The target is a HicB family protein from the Parcubacteria group.

Target sequence: MKYKNTLQRGSARFIVFREGDTWYGTCLDFNIVEEGTTAREALLLLFEAVEGYLESARKIKARPAVLNQRADAEYEMMWTKLRAAKSKVKEIDSKSIYSFGELSIGKRALAPA

Starting minibinder: SKIMVEMTVPKKNLDKVKELAKEVGGEVISIEPTPDPEKIKVRVLFKGDKEKAADLVLQVAQYLRIRGEPYGTFKISPVEN

Predicted structure:
Amino acid sequence: MKYKNTLQRGSARFIVFREGDTWYGTCLDFNIVEEGTTAREALLLLFEAVEGYLESARKIKARPAVLNQRADAEYEMMWTKLRAAKSKVKEIDSKSIYSFGELSIGKRALAPA
Amino acid sequence: SKIMVEMTVPKKNLDKVKELAKEVGGEVISIEPTPDPEKIKVRVLFKGDKEKAADLVLQVAQYLRIRGEPYGTFKISPVEN
């Protein structure tokens, strides 16, 4: 019972960033990475992937560990730096950071239709 | 099937955040202090339109980035009823 996230509650960490000409959205706790040609596309694809991941996990009554993963060290380090950043870090390891935050886990989908 | 976007942003950018929320069709439902006196928490409600919620997140983030402001942080949640 020490997991932050369960099938019914929690929050999954996300970062939206650009590297080169490609935009990425990652959900660290689920080890999801989506890419797009725009930040909007990457973030919307990430929303869809996160909701599908949760839907599948709920259907099979997955163990909490699948919702509480450790992302690749690169992304974990990015998150730690962003949370500790004083004000104006715009780039970490050649990646331009646009936004970061959390997607809430609840009993309902984020926006199913 | 409403969506809440909660944003913590520099307080001096509050007026612009409210403007952006209105432009994308969100309803600002609360503005609250944070433990950091230079930041403010804004909650914006959307009626089941995750594309508009994403637009707000990205437009605020882009505005802050272009102006050299500290990062905003975002929490995106489904809301009942």
């Amino acid at each position: 019972m020490k997991y932050k996230n369960t099938l019914q509650r929690g929050s999954a960490r996300f970062i939206v960033f650009r590297e080169g000409d490609t935009w990425y959205g990652t959900c660290l706790d689920f080890n999801i990475v989506e890419e797009g040609t725009t930040a909007r596309e990457a973030l919307l694809l990430l929303f869809e992937a996160v909701e599908g991941y949760l839907e599948s996990a709920r259907k099979i009554k997955a163990r909490p560990a699948v919702l509480n993963q450790r992302a690749d060290a690169e992304y974990e380090m990015m998150w730690t730096k962003l949370r500790a950043a004083k004000s104006k870090v715009k780039e970490i390891d050649s990646k331009s950071i646009y936004s970061f935050g959390e997607l809430s886990i609840g009993k309902r989908a984020l926006a199913p239709a | 099937s409403k969506i809440m976007v909660e944003m913590t942003v520099p307080k001096k950018n509050l007026d612009k955040v409210k403007e952006l929320a209105k432009e994308v069709g969100g309803e600002v439902i609360s503005i609250e202090p944070t433990p950091d006196p230079e930041k403010i928490k804004v909650r914006v409600l959307f009626k089941g339109d995750k594309e508009k919620a994403a637009d707000l997140v990205l437009q605020v983030a882009q505005y802050l980035r272009i102006r050299g402001e500290p990062y905003g942080t975002f929490k995106i949640s489904p809301v009942e009823n």

All structures and binding outcomes here are computed predictions, and none has been checked by experiment.

The first round makes the mutation Ala61Ser in the binder's second helix, and predicted affinity improves over the starting design. Alanine rests against target Ser99, whereas serine forms a hydrogen bond with it. The gain plausibly comes from giving a polar neighbour a partner while adding little bulk. This variant becomes the reference, the best design so far, on which further mutations are made and against which they are judged.

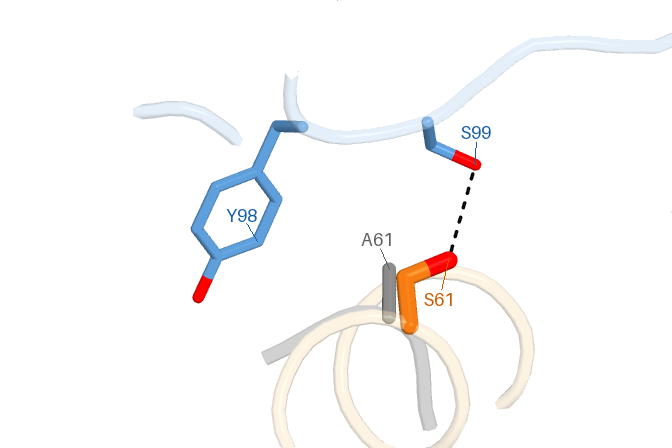
Ala61Ser beside target Tyr98 and Ser99, with the old side chain in gray, the new one in orange and target residues in blue. Dashes in these pictures mark polar contacts in a single prediction; the text counts only contacts that most of the models share.

With Ile76Val, in the binder's fourth strand, the modelled hold on the target is neither firmer nor looser. Isoleucine touches target Phe14, Phe47, Leu103 and Leu110; the shorter valine reaches only Leu103. The backbone hydrogen bonds to target Glu102 and Ser104 survive, which may explain the tolerance. The reference keeps isoleucine.

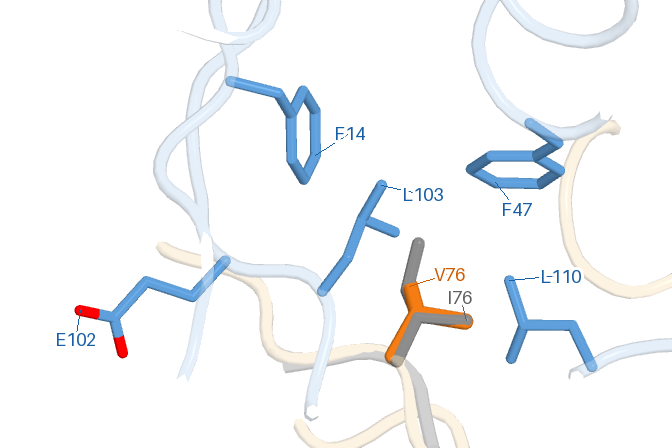
Ile76Val among target Phe14, Phe47, Glu102, Leu103 and Leu110.

The loop mutation Tyr71Arg is compared next, and its predicted binding is judged about equivalent. Arginine retains tyrosine's contacts with target Leu82, Ile97 and Phe100, including a hydrogen bond to the Ile97 backbone, but loses those with Val89. Its long aliphatic stem apparently substitutes for much of the ring. Tyrosine stays.

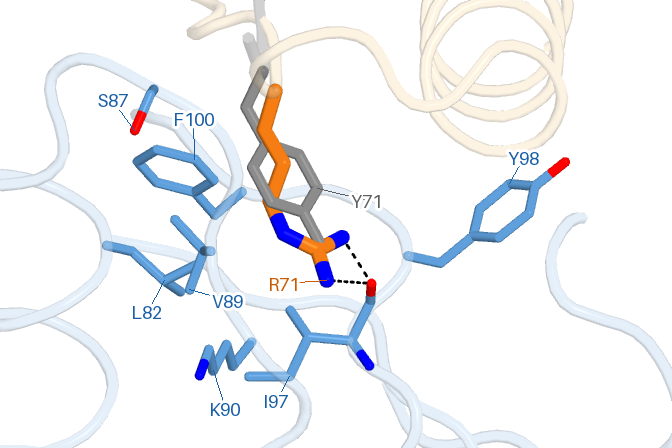
Tyr71Arg with nearby target residues, including Leu82, Val89, Ile97 and Phe100.

Expected affinity for Gln62Tyr, in the second helix, is essentially unaltered. Both side chains lie against target Tyr98, so an aromatic ring seems to offer little beyond what glutamine supplies. The mutation is set aside.

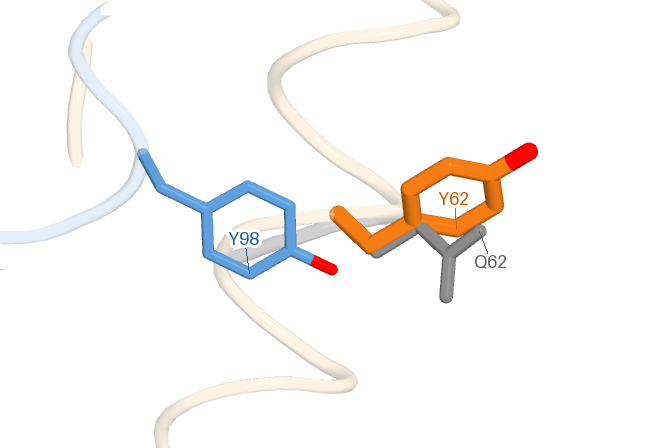
Gln62Tyr next to target Tyr98.

At the same position, Gln62Glu gives a predicted hold about as firm as that of the reference. Glutamate only grazes target Tyr98, and binder Arg65 loses hydrogen bonds to target Ser96 and Ile97. A new contact between binder Val57 and target Leu43 may partly compensate. Glutamine remains.

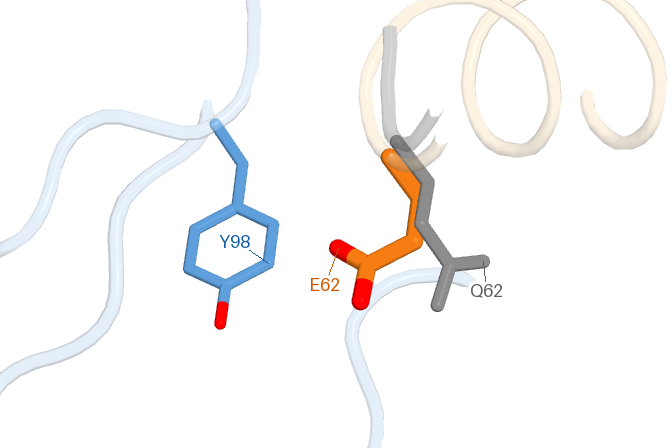
Gln62Glu next to target Tyr98.

The next round tries Leu58Tyr, also in the second helix, and computed binding is worse. Leucine fits against Ala39, Arg40 and Leu43 on a target helix. Tyrosine leaves that patch for target Tyr98, which binder Gln62 no longer touches. The patch probably suits a branched aliphatic group better than a long, rigid aromatic one, and leucine is retained.

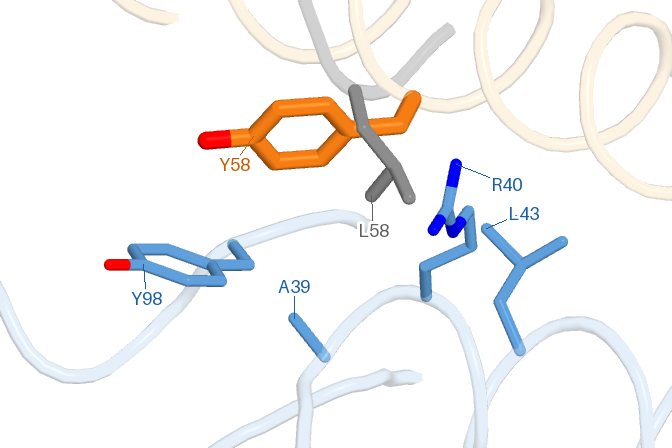
Leu58Tyr with target Ala39, Arg40, Leu43 and Tyr98.

Predicted affinity for Val60Thr, on the same helix, is about unchanged. Neither residue makes lasting contact with the target, so exchanging a methyl for a hydroxyl presumably matters little to the interface. The reference stands.

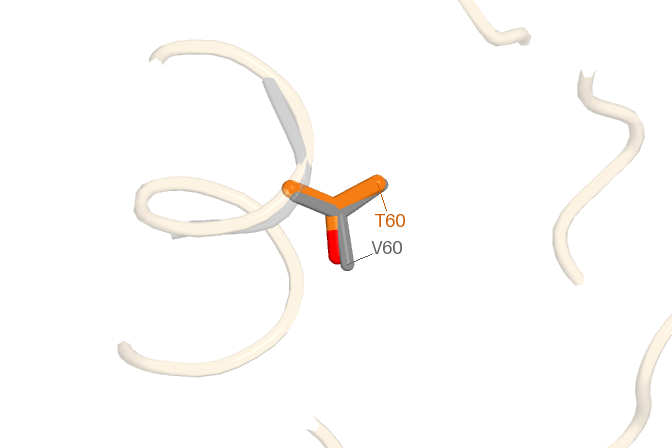
Val60Thr, with no target residue close enough to be drawn.

One helical turn away, Val57Gln leaves the modelled grip neither tighter nor weaker. Valine only brushes target Leu43 and Ser99, while glutamine reaches Phe14 and hydrogen bonds to Ser99 and the Phe100 backbone. However, binder Ala54 loses contact with target Phe47, and binder Ile76 with target Phe14. The gains and losses may cancel, and valine is kept.

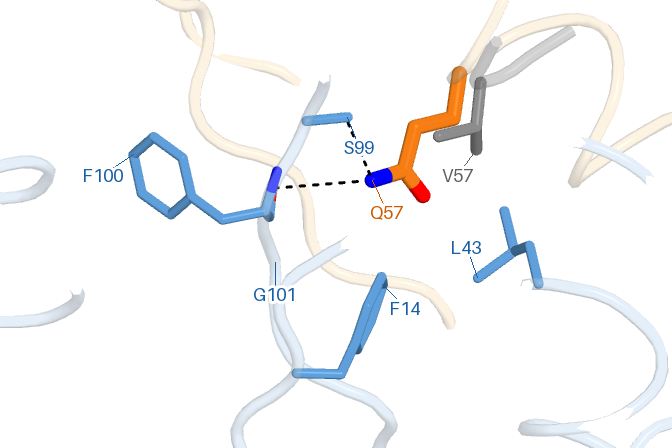
Val57Gln among target Phe14, Leu43, Ser99, Phe100 and Gly101.

When Asp55Tyr, again in the second helix, is weighed against the reference, its predicted binding is far worse. Aspartate sits against target Arg40 and forms a salt bridge with it; the neutral tyrosine hardly meets that residue. Loss of the charge pair is the likeliest cause of so large a decline. Aspartate stays.

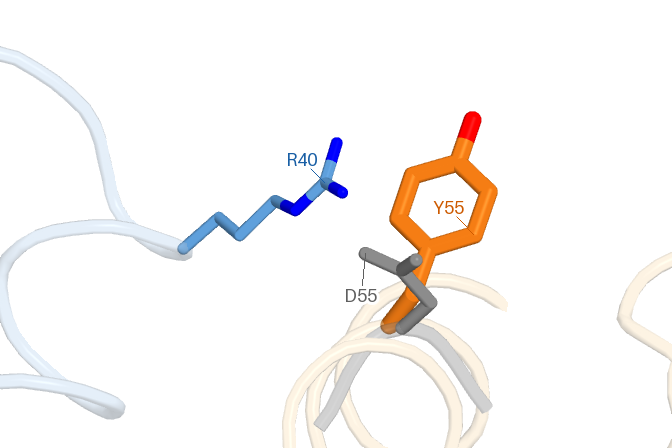
Asp55Tyr beside target Arg40.

Computed affinity for Glu80Asp, in the loop near the binder's C terminus, is effectively the same. Glutamate skims target Lys107 and Arg108, while aspartate settles against Arg108. Both present a negative charge to this basic stretch, which may make them interchangeable. The mutation is not adopted.

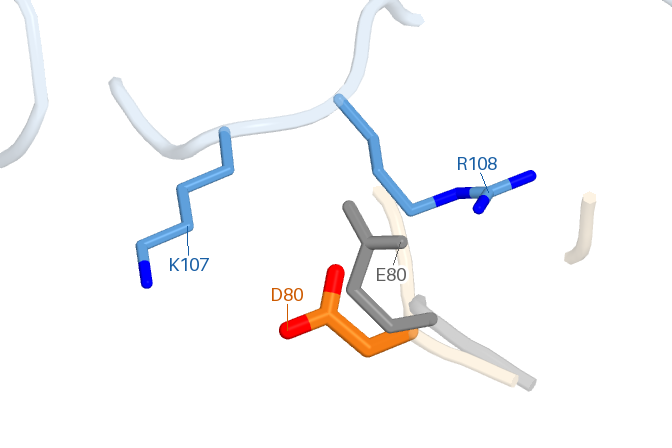
Glu80Asp near target Lys107 and Arg108.

With Arg43Glu, in the binder's third strand, the predicted hold is firmer. Arginine has no stable partner on the target, but glutamate forms a salt bridge with target Arg108. Binder Glu6 now pairs with Arg108 too, and binder Met4 lies against it. Reversing the charge appears to make this part of the binder a receptive, acidic site for the target's arginine. The variant, carrying Ser61 and Glu43, becomes the reference.

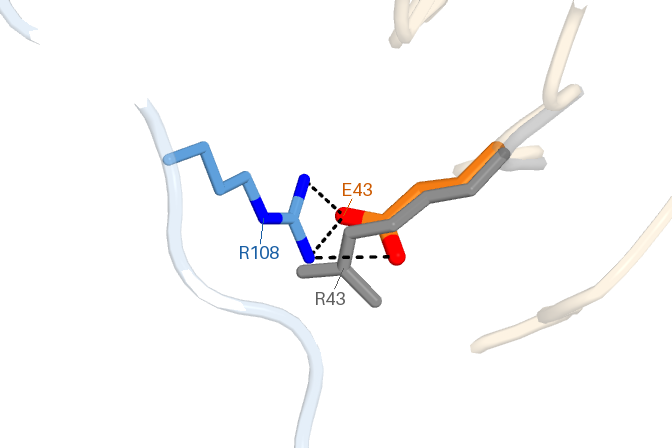
Arg43Glu beside target Arg108.

The following round tests Lys50Phe in the second helix, and modelled binding is judged far worse. Lysine forms a salt bridge with the target's Glu51. Phenylalanine trades it for nonpolar contacts with target Leu44, Phe47, Leu110 and Ala111, while binder Met4, Glu6 and Glu43 all lose target Arg108. The ring may draw the target's tail into a different position, at a cost in charge pairing that the added packing cannot repay. Lysine is retained.

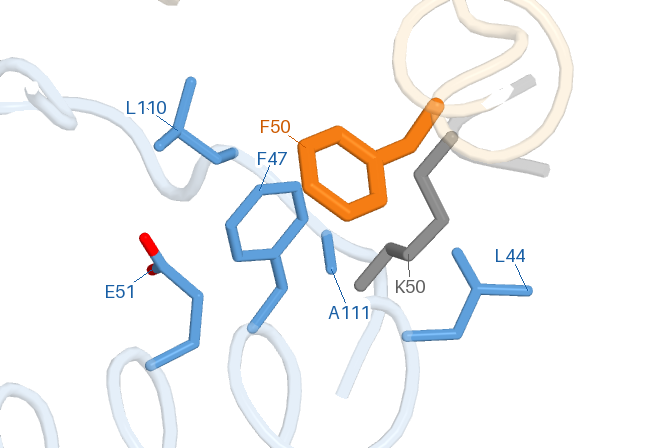
Lys50Phe among target Leu44, Phe47, Glu51, Leu110 and Ala111.

Ile76Val returns on the current reference, and expected affinity is again about unaltered. This time valine keeps target Phe47 and Leu103, along with the backbone bonds to Glu102 and Ser104, and loses only Phe14. Strand pairing seems to matter more than isoleucine's extra carbon. The reference is unchanged.

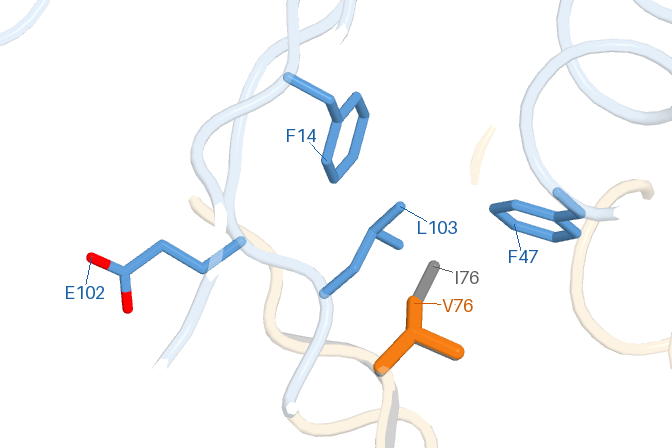
Ile76Val with target Phe14, Phe47, Glu102 and Leu103.

In the binder's first strand, Met4Val makes the computed hold neither firmer nor looser. Methionine rests on target Arg108, whereas valine makes only glancing contact with Arg108 and Leu110. The neighbouring salt bridges persist, suggesting that they contribute more than the methionine does. Valine is not carried forward.

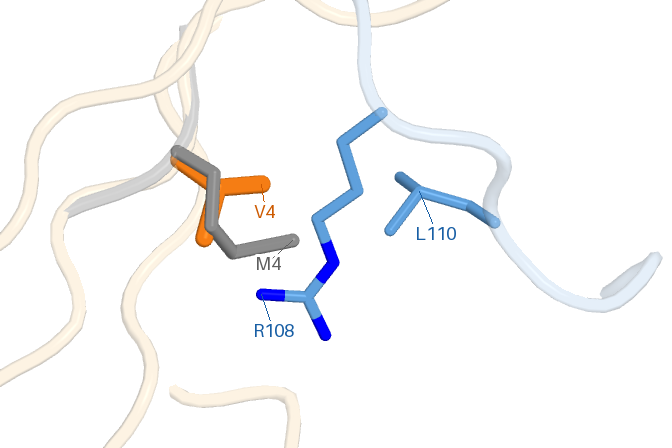
Met4Val near target Arg108 and Leu110.

Thr73Pro, in the loop leading into the fourth strand, is set against the reference, and its predicted binding is better. Threonine touches target Phe100; proline keeps that contact and adds Arg83. Elsewhere, binder Ser61 shifts its hydrogen bond from target Ser99 to the Tyr98 backbone, and binder Arg65 gains one to the backbone of target Lys90. Proline may help both through packing and by stiffening the approach to the paired strand. It joins the reference.

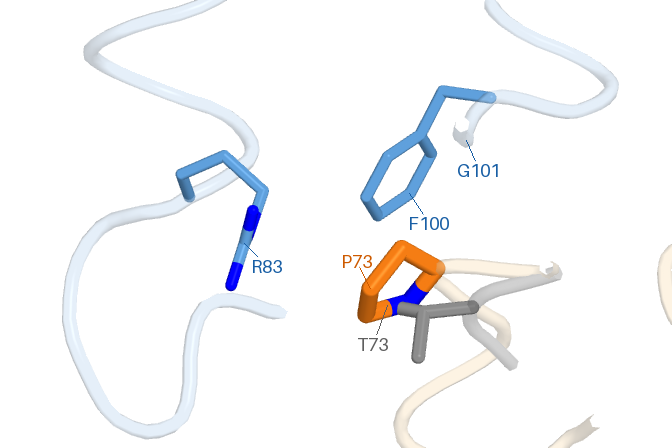
Thr73Pro with target Arg83, Phe100 and Gly101.

Predicted affinity for Ala54Lys, in the second helix, is reduced. Both residues touch target Leu43, Leu44 and Phe47, so the contacts alone do not explain the decline. A reasonable inference is that a long, charged side chain is costly to accommodate against this hydrophobic patch. Alanine stays.

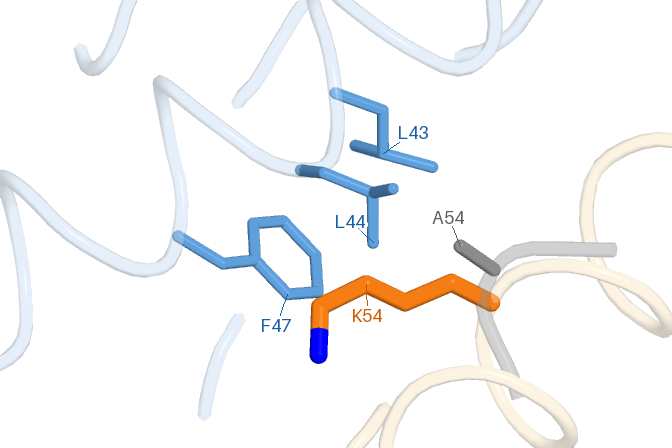
Ala54Lys against target Leu43, Leu44 and Phe47.

The best design overall combines Ala61Ser, Arg43Glu and Thr73Pro. It is predicted to bind far better than the starting design, and its interface is modelled with confidence.

Final sequence: SKIMVEMTVPKKNLDKVKELAKEVGGEVISIEPTPDPEKIKVEVLFKGDKEKAADLVLQVSQYLRIRGEPYGPFKISPVEN

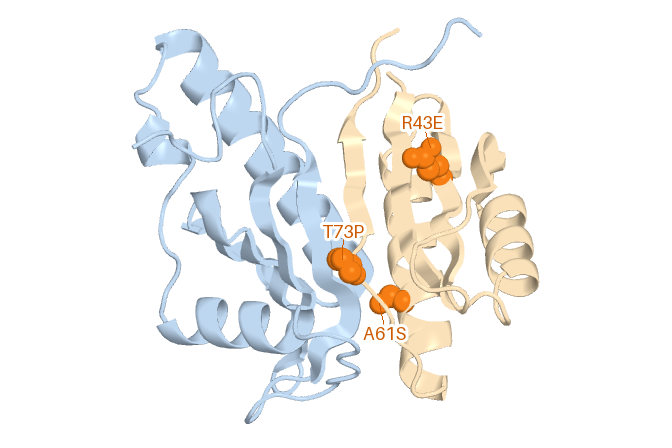
The whole final complex, with the target in pale blue, the binder in pale orange and side chains that differ from the start as orange spheres.

Against this target, the predictions favor a helix that combines compact nonpolar side chains with complementary charges. Binder Ala54 and Leu58 cover the patch around target Leu43, binder Glu51 and Asp55 pair with target Arg40, and binder Lys50 pairs with target Glu51. Farther along, a small hydrogen-bonding residue suits binder position 61, opposite target Tyr98 and Ser99.

They also favor backbone pairing of binder Phe74 and Ile76 with the target strand from Phe100 to Ser104, preceded by proline at binder position 73, and acidic residues at binder positions 6 and 43 to receive target Arg108. Binder positions 4, 57, 60, 62, 71, 76 and 80 tolerate the substitutions tried, without clear benefit.

The changes to avoid in the binder, by these predictions, are aromatic residues in place of the salt bridges at positions 50 and 55, tyrosine at 58 and lysine at 54. Extra hydrophobic contact appears to be a poor bargain when it displaces the charge pairs.